Designing a Minibinder Against a Lacticaseibacillus Fic Protein

An exposed strand offers a binder backbone hydrogen bonds, but water competes for them, and the surrounding side chains must also be accommodated. On this Fic family protein from Lacticaseibacillus, such a strand lay beside a helical surface mixing leucines with charged residues. A 64-residue minibinder had to suit both.

The target sequence, possibly one domain of the protein, was: MEDKFKLTPEDEQLLFEKNLDGLIYSAGKFENLPTTRLDTKSIIENLAVEGVKPRDVEIILNMKHAFAYVQAVKAQTPASLAEIKRINQLVQGGTASDAGELRRRDVFIPLSGEDYVPAVPDVKEVAEQLNALAKRATSATALAIESMLYLSKHQLFSDGNKRTALIYANLIMYRNNCGIIAIPDTKMHWYLSLLTKYYLTGNRAVERWSYDNAVFGLTAGD

The starting binder was: KWRVLLNYFDNDGGTYTLLLRDTDDPSSEVRTIDGVTLEDLEDEEFLSRFSEEERRAIRRLRRR

Every structure and binding outcome here was a computed prediction, and none was measured. The binder's first strand paired with target T219 and G221, its sheet faced the helical surface, and its third helix covered the target's tail. Each mutant was made from the baseline, the best design up to that point, and compared with it. Swaps always refer to binder residues.

The first mutant combined N11E and L61D. Loop residue N11 had rested against target R37, and helical L61 against target T219, A220 and G221. The modelled interface deteriorated sharply. No reliable bound arrangement emerged, possibly because burying aspartate in place of leucine cost too much water contact.

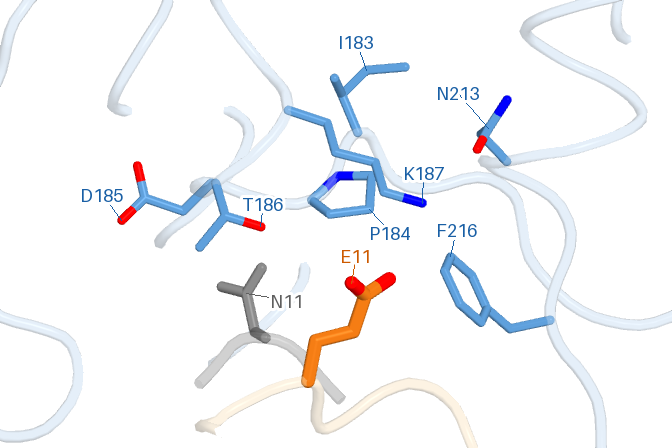
N11E near target D185, T186 and K187, with the old side chain gray, the new one orange and target residues blue. Throughout, dashed lines are the polar contacts of just the one model drawn; the text follows the consensus of the predictions, so the two can differ.

Next came L6Y, L19M and A57V. L6 had paired with the backbone of target T219, L19 on the second strand had touched target L14 and K18, and helical A57 had grazed target G221. The calculation strongly disfavored this mutant. It could not be placed with confidence, leaving the responsible swap unidentified.

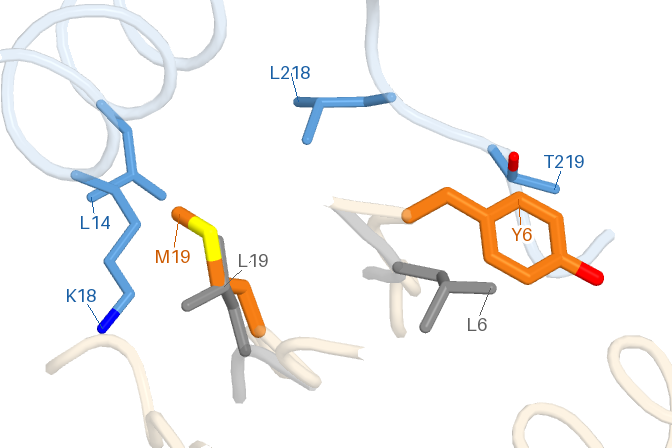
L19M and L6Y with target L14, K18, L218 and T219.

L19I, R21Y and A57N changed two of those positions along with R21, which had formed a salt bridge from the second strand to target D11. Binding was predicted to be weaker. The docking was again uncertain, although removing a charge that complemented the target was a plausible cause.

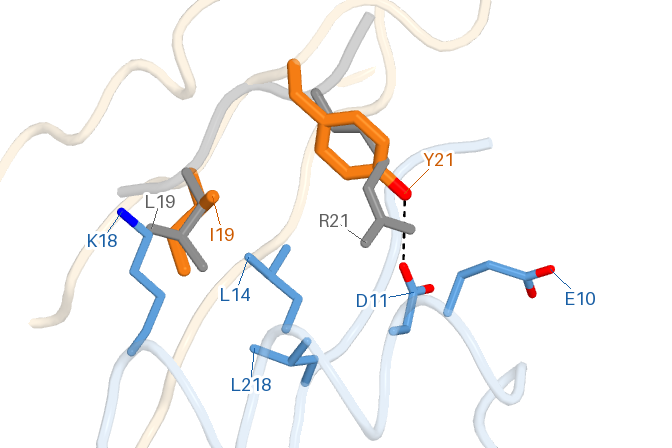
L19I and R21Y with target E10, D11, L14 and K18.

Another mutant carried Y8T, D10N and R64Q. Y8, just past the first strand, had leaned on target T219, D10 had no lasting contact, and terminal R64 had brushed target A220. The modelled interaction got stronger, and all three swaps entered the baseline. T8 hydrogen-bonded to the backbone of target G217 and Q64 to that of A220, while N10 stayed free. The strand pairing thus grew longer, perhaps helped by threonine's liking for extended backbones.

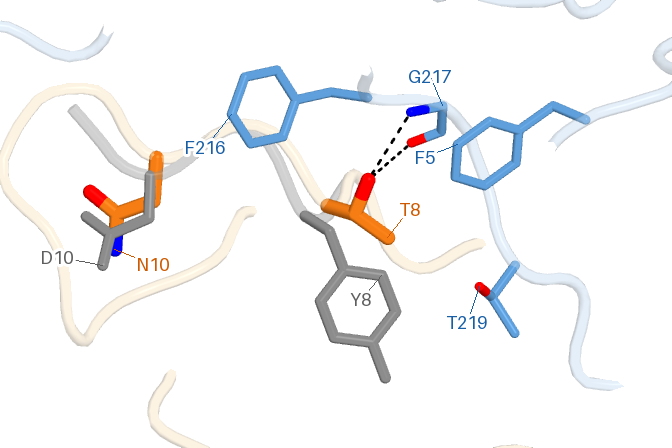
Y8T and D10N with target F5, F216, G217 and T219.

A57L and L61F enlarged two helix residues, one barely reaching target G221 and the other covering target T219 through G221. The pair was expected to hurt. Both kept the same partners, suggesting that extra bulk found nothing more to grip on this stretch of small residues.

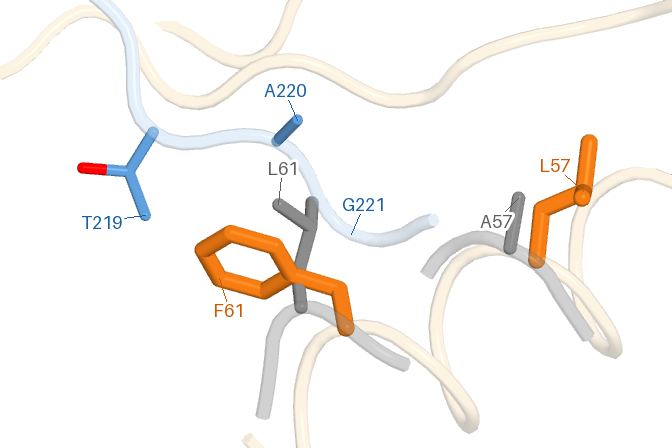
L61F and A57L with target T219, A220 and G221.

N11S and D12E altered the loop. In this baseline, N11 touched target Y25 and bonded to the backbone of target D185, while D12 had no steady partner. Predicted binding was essentially unchanged, and the baseline stayed. S11 bonded to target R37 and E12 grazed it, apparently an even trade.

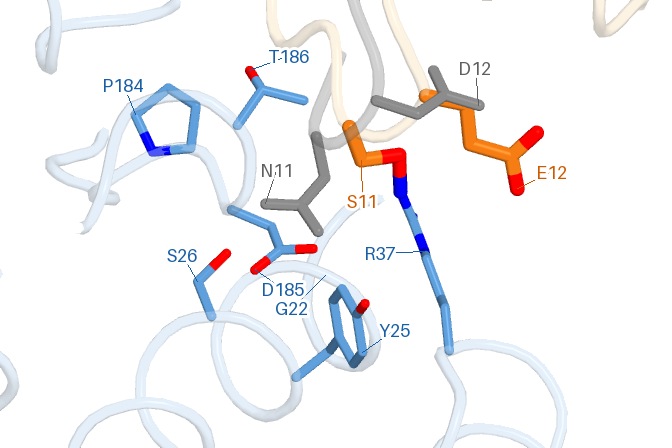
N11S and D12E with target Y25, R37 and D185.

T8Y restored tyrosine where threonine had bonded to target G217, and T17A changed a second-strand residue with no steady contact. The modelled interaction got weaker. Y8 kept the backbone pairing, touched target F5 and bonded to T219, but lost threonine's additional bond to G217. That bond may have mattered, or alanine may have supported the sheet less well.

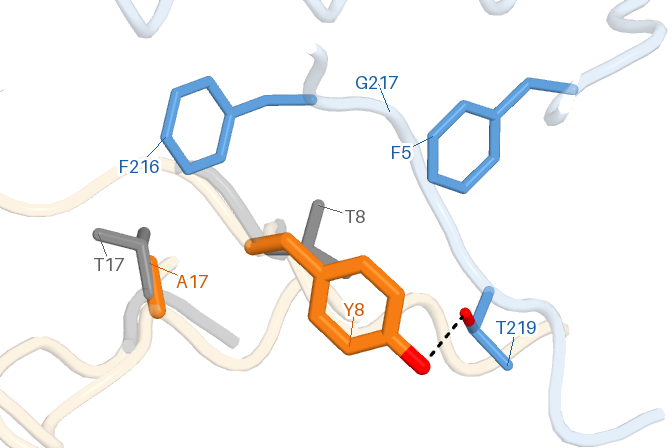
T8Y and T17A with target F5, G217 and T219.

N7D was then paired with N11S. N7, on the first strand, had bonded to target N19 and touched L218, and N11 had met target Y25 and D185. The calculation showed no clear preference, so neither swap was kept. D7 preserved asparagine's contacts and S11 held none, suggesting that position 11 contributed little.

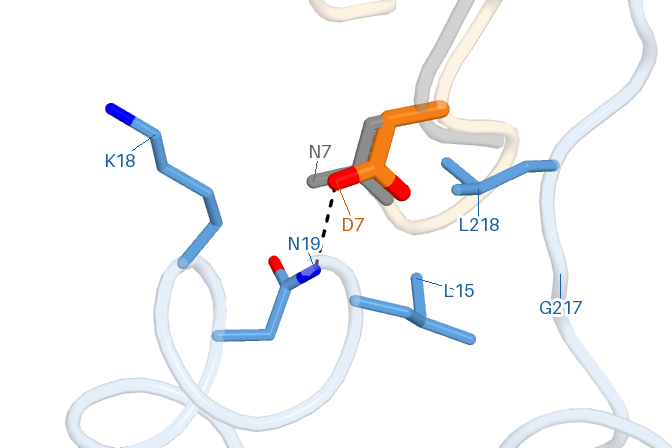
N7D with target K18, N19 and L218.

N7D returned alongside L19Y, replacing the asparagine at target N19 and the leucine lying on target L14 and K18. This mutant was predicted to bind more tightly and became the baseline. D7 retained its partners, while Y19 kept leucine's and also reached target L218. Since N7D had seemed neutral before, the likelier contributor was the ring spanning the target's helix and strand.

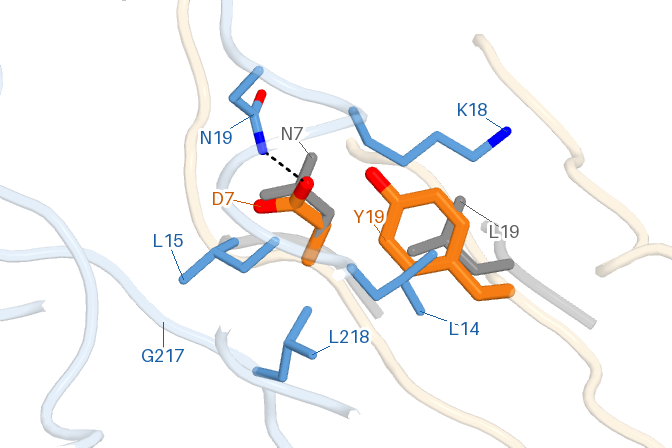
N7D and L19Y with target L14, K18, N19 and L218.

F9P and N10P put prolines in the loop. F9 had nestled among target N19, G22, I180, A182 and F216, whereas N10 only skimmed F216. The modelled interface deteriorated. Both prolines merely brushed F216, so the largely nonpolar pocket lost its occupant, and the stiffer loop may also have fitted poorly.

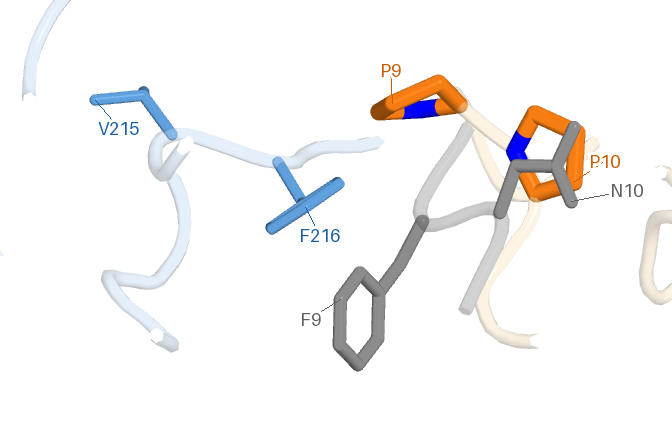
F9P and N10P with target V215 and F216, the old binder laid onto the new pose.

L6R and R21H followed. L6 had paired with target T219, and R21 had touched target E10 and formed its salt bridge with D11. These swaps were disfavored by the calculation. R6 kept the pairing and added a bond to T219, but H21 lost steady contact, probably being too short and too weakly charged to replace arginine.

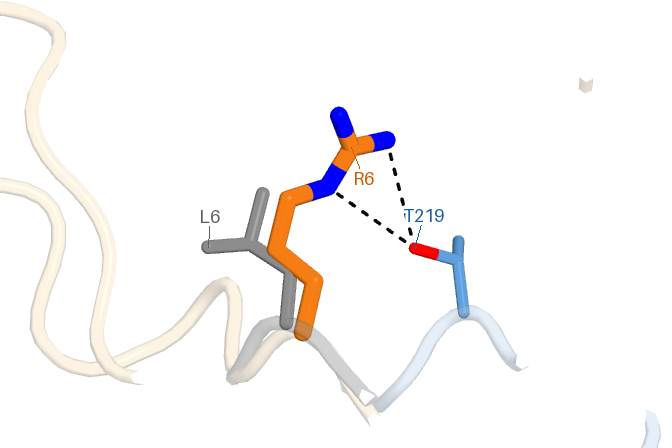
L6R with target T219.

A57N and L61S made the helix face polar where A57 had rested on target G221 and L61 on target T219 through G221. Weaker binding was predicted. N57 stayed on G221 and S61 bonded to the target backbone, but binder V4 lost its pairing with G221 and binder R3 its salt bridge to target D222. The new bonds apparently could not substitute for nonpolar cover.

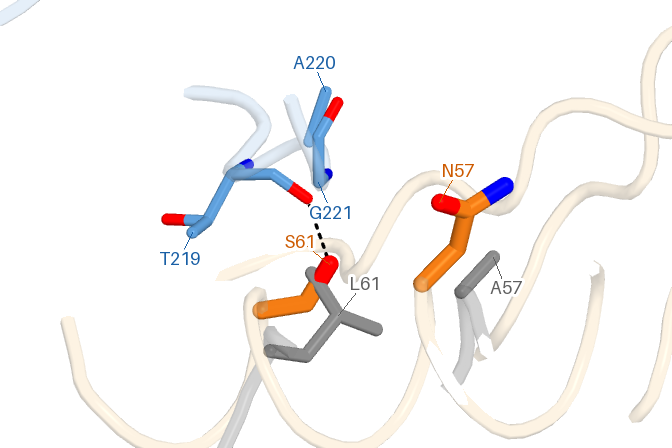
L61S and A57N with target T219, A220 and G221.

K1R and L61I were conservative swaps of a terminal lysine without steady contact and the leucine over target T219 through G221. The modelled interface improved, and both joined the baseline. R1 remained free and I61 kept the same partners, while binder L5 gained contact with target D11 and L218. Isoleucine's shape may have seated the binder better, though it was not tested alone.

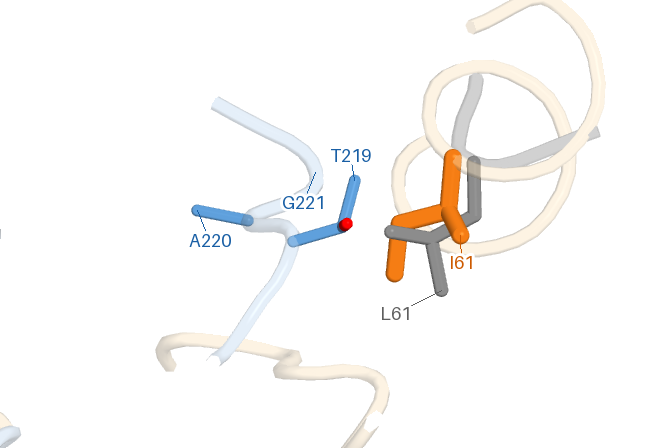
L61I with target T219, A220 and G221.

T8V and R21Q came next. T8 had touched target F5 and bonded to G217, while R21 had engaged target E10, D11 and L14. The modelled interaction got much weaker. V8 lost the G217 bonds and touched F216 instead, Q21 had no lasting partner, and several neighboring contacts disappeared. Valine resembles threonine without its hydroxyl, and glutamine lacks arginine's charge, so either loss could have contributed.

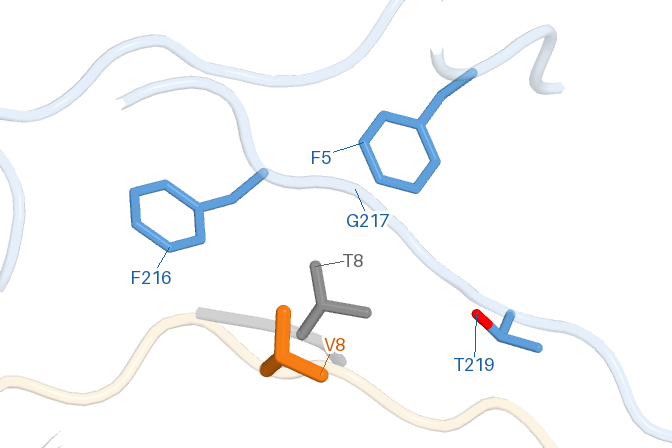
T8V with target F5, F216, G217 and T219.

L5I and I61L exchanged isomers. L5, on the first strand, had touched target D11, L218 and A220, and I61 had covered target T219 through G221. The mutant was predicted to bind far more weakly. L61 kept those contacts, but I5 reached only L218, and binder R21 lost part of its hold. Branching next to the backbone may have suited position 5 poorly, compounding the return to L61.

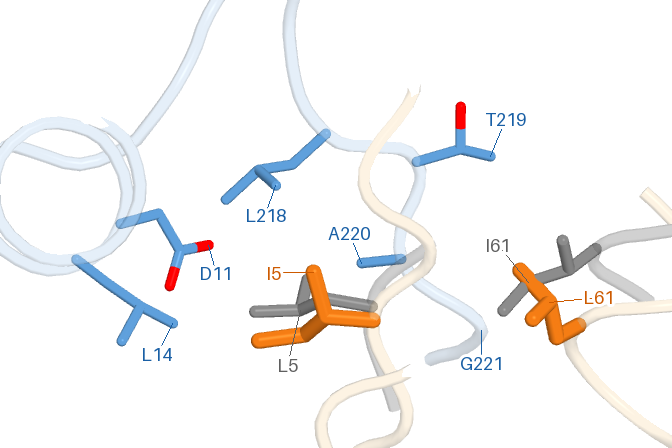
L5I and I61L with target D11, L218, A220 and G221.

V30L and I61V enlarged a loop residue touching target L14 and shortened the one over target T219 through G221. The change was expected to hurt. L30 stayed on L14, but V61 reached only G221, and binder L5 and T8 lost packing. Valine was probably too short to cover the strand.

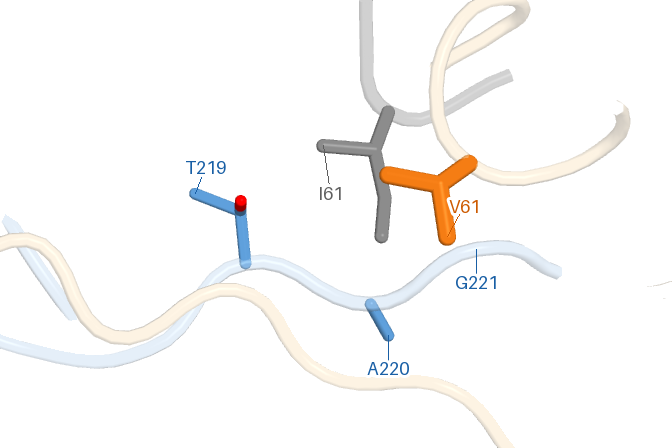
I61V with target T219, A220 and G221.

R3M and L5F replaced the first-strand arginine bridging target D11 and D222 and the leucine against target D11, L218 and A220. The calculation disfavored them heavily. No trustworthy complex was obtained, so lost charge pairing and crowding by the ring both remained possible explanations.

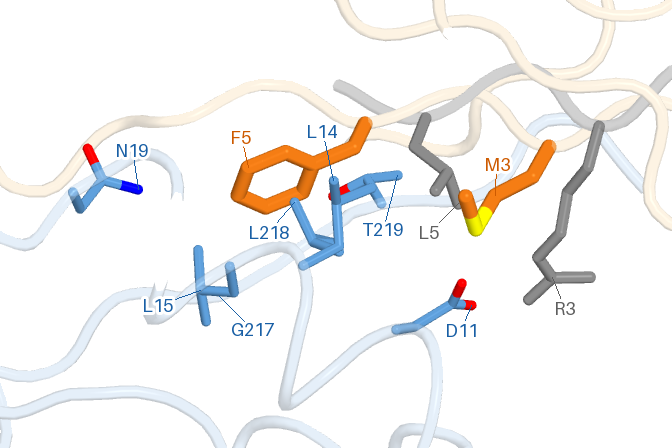
L5F and R3M with target D11, L14 and L218, the mutant laid onto the earlier design's pose.

The best design carried K1R, N7D, Y8T, D10N, L19Y, L61I and R64Q. It was predicted to bind far more tightly than the start, with a confidently modelled interface.

Its sequence was: RWRVLLDTFNNDGGTYTLYLRDTDDPSSEVRTIDGVTLEDLEDEEFLSRFSEEERRAIRRIRRQ

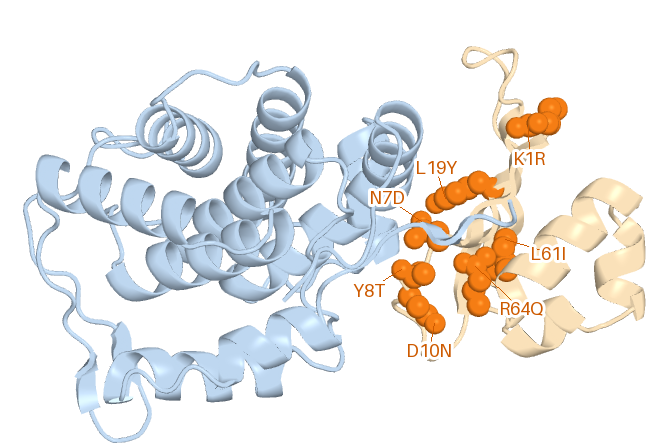
The final complex, with the target pale blue, the binder pale orange and side chains that differ from the start as orange spheres.

The predictions favored a binder whose positions 4, 6 and 8 paired with the backbone of target G221, T219 and G217, with threonine at 8. Nonpolar packing surrounded this pairing: leucine at 5 against target L218 and A220, phenylalanine at 9 by target I180, A182 and F216, tyrosine at 19 across target L14, K18 and L218, and isoleucine at 61 over the target strand. Arginines at 3 and 21 complemented target D11, with R3 also reaching D222. Position 7 accepted asparagine or aspartate, and position 11 tolerated serine.

Because swaps came in groups, these preferences were inferences. The calculations argued against removing either arginine, reshaping L5, putting prolines at 9 and 10, or making position 61 polar, shorter or aromatic.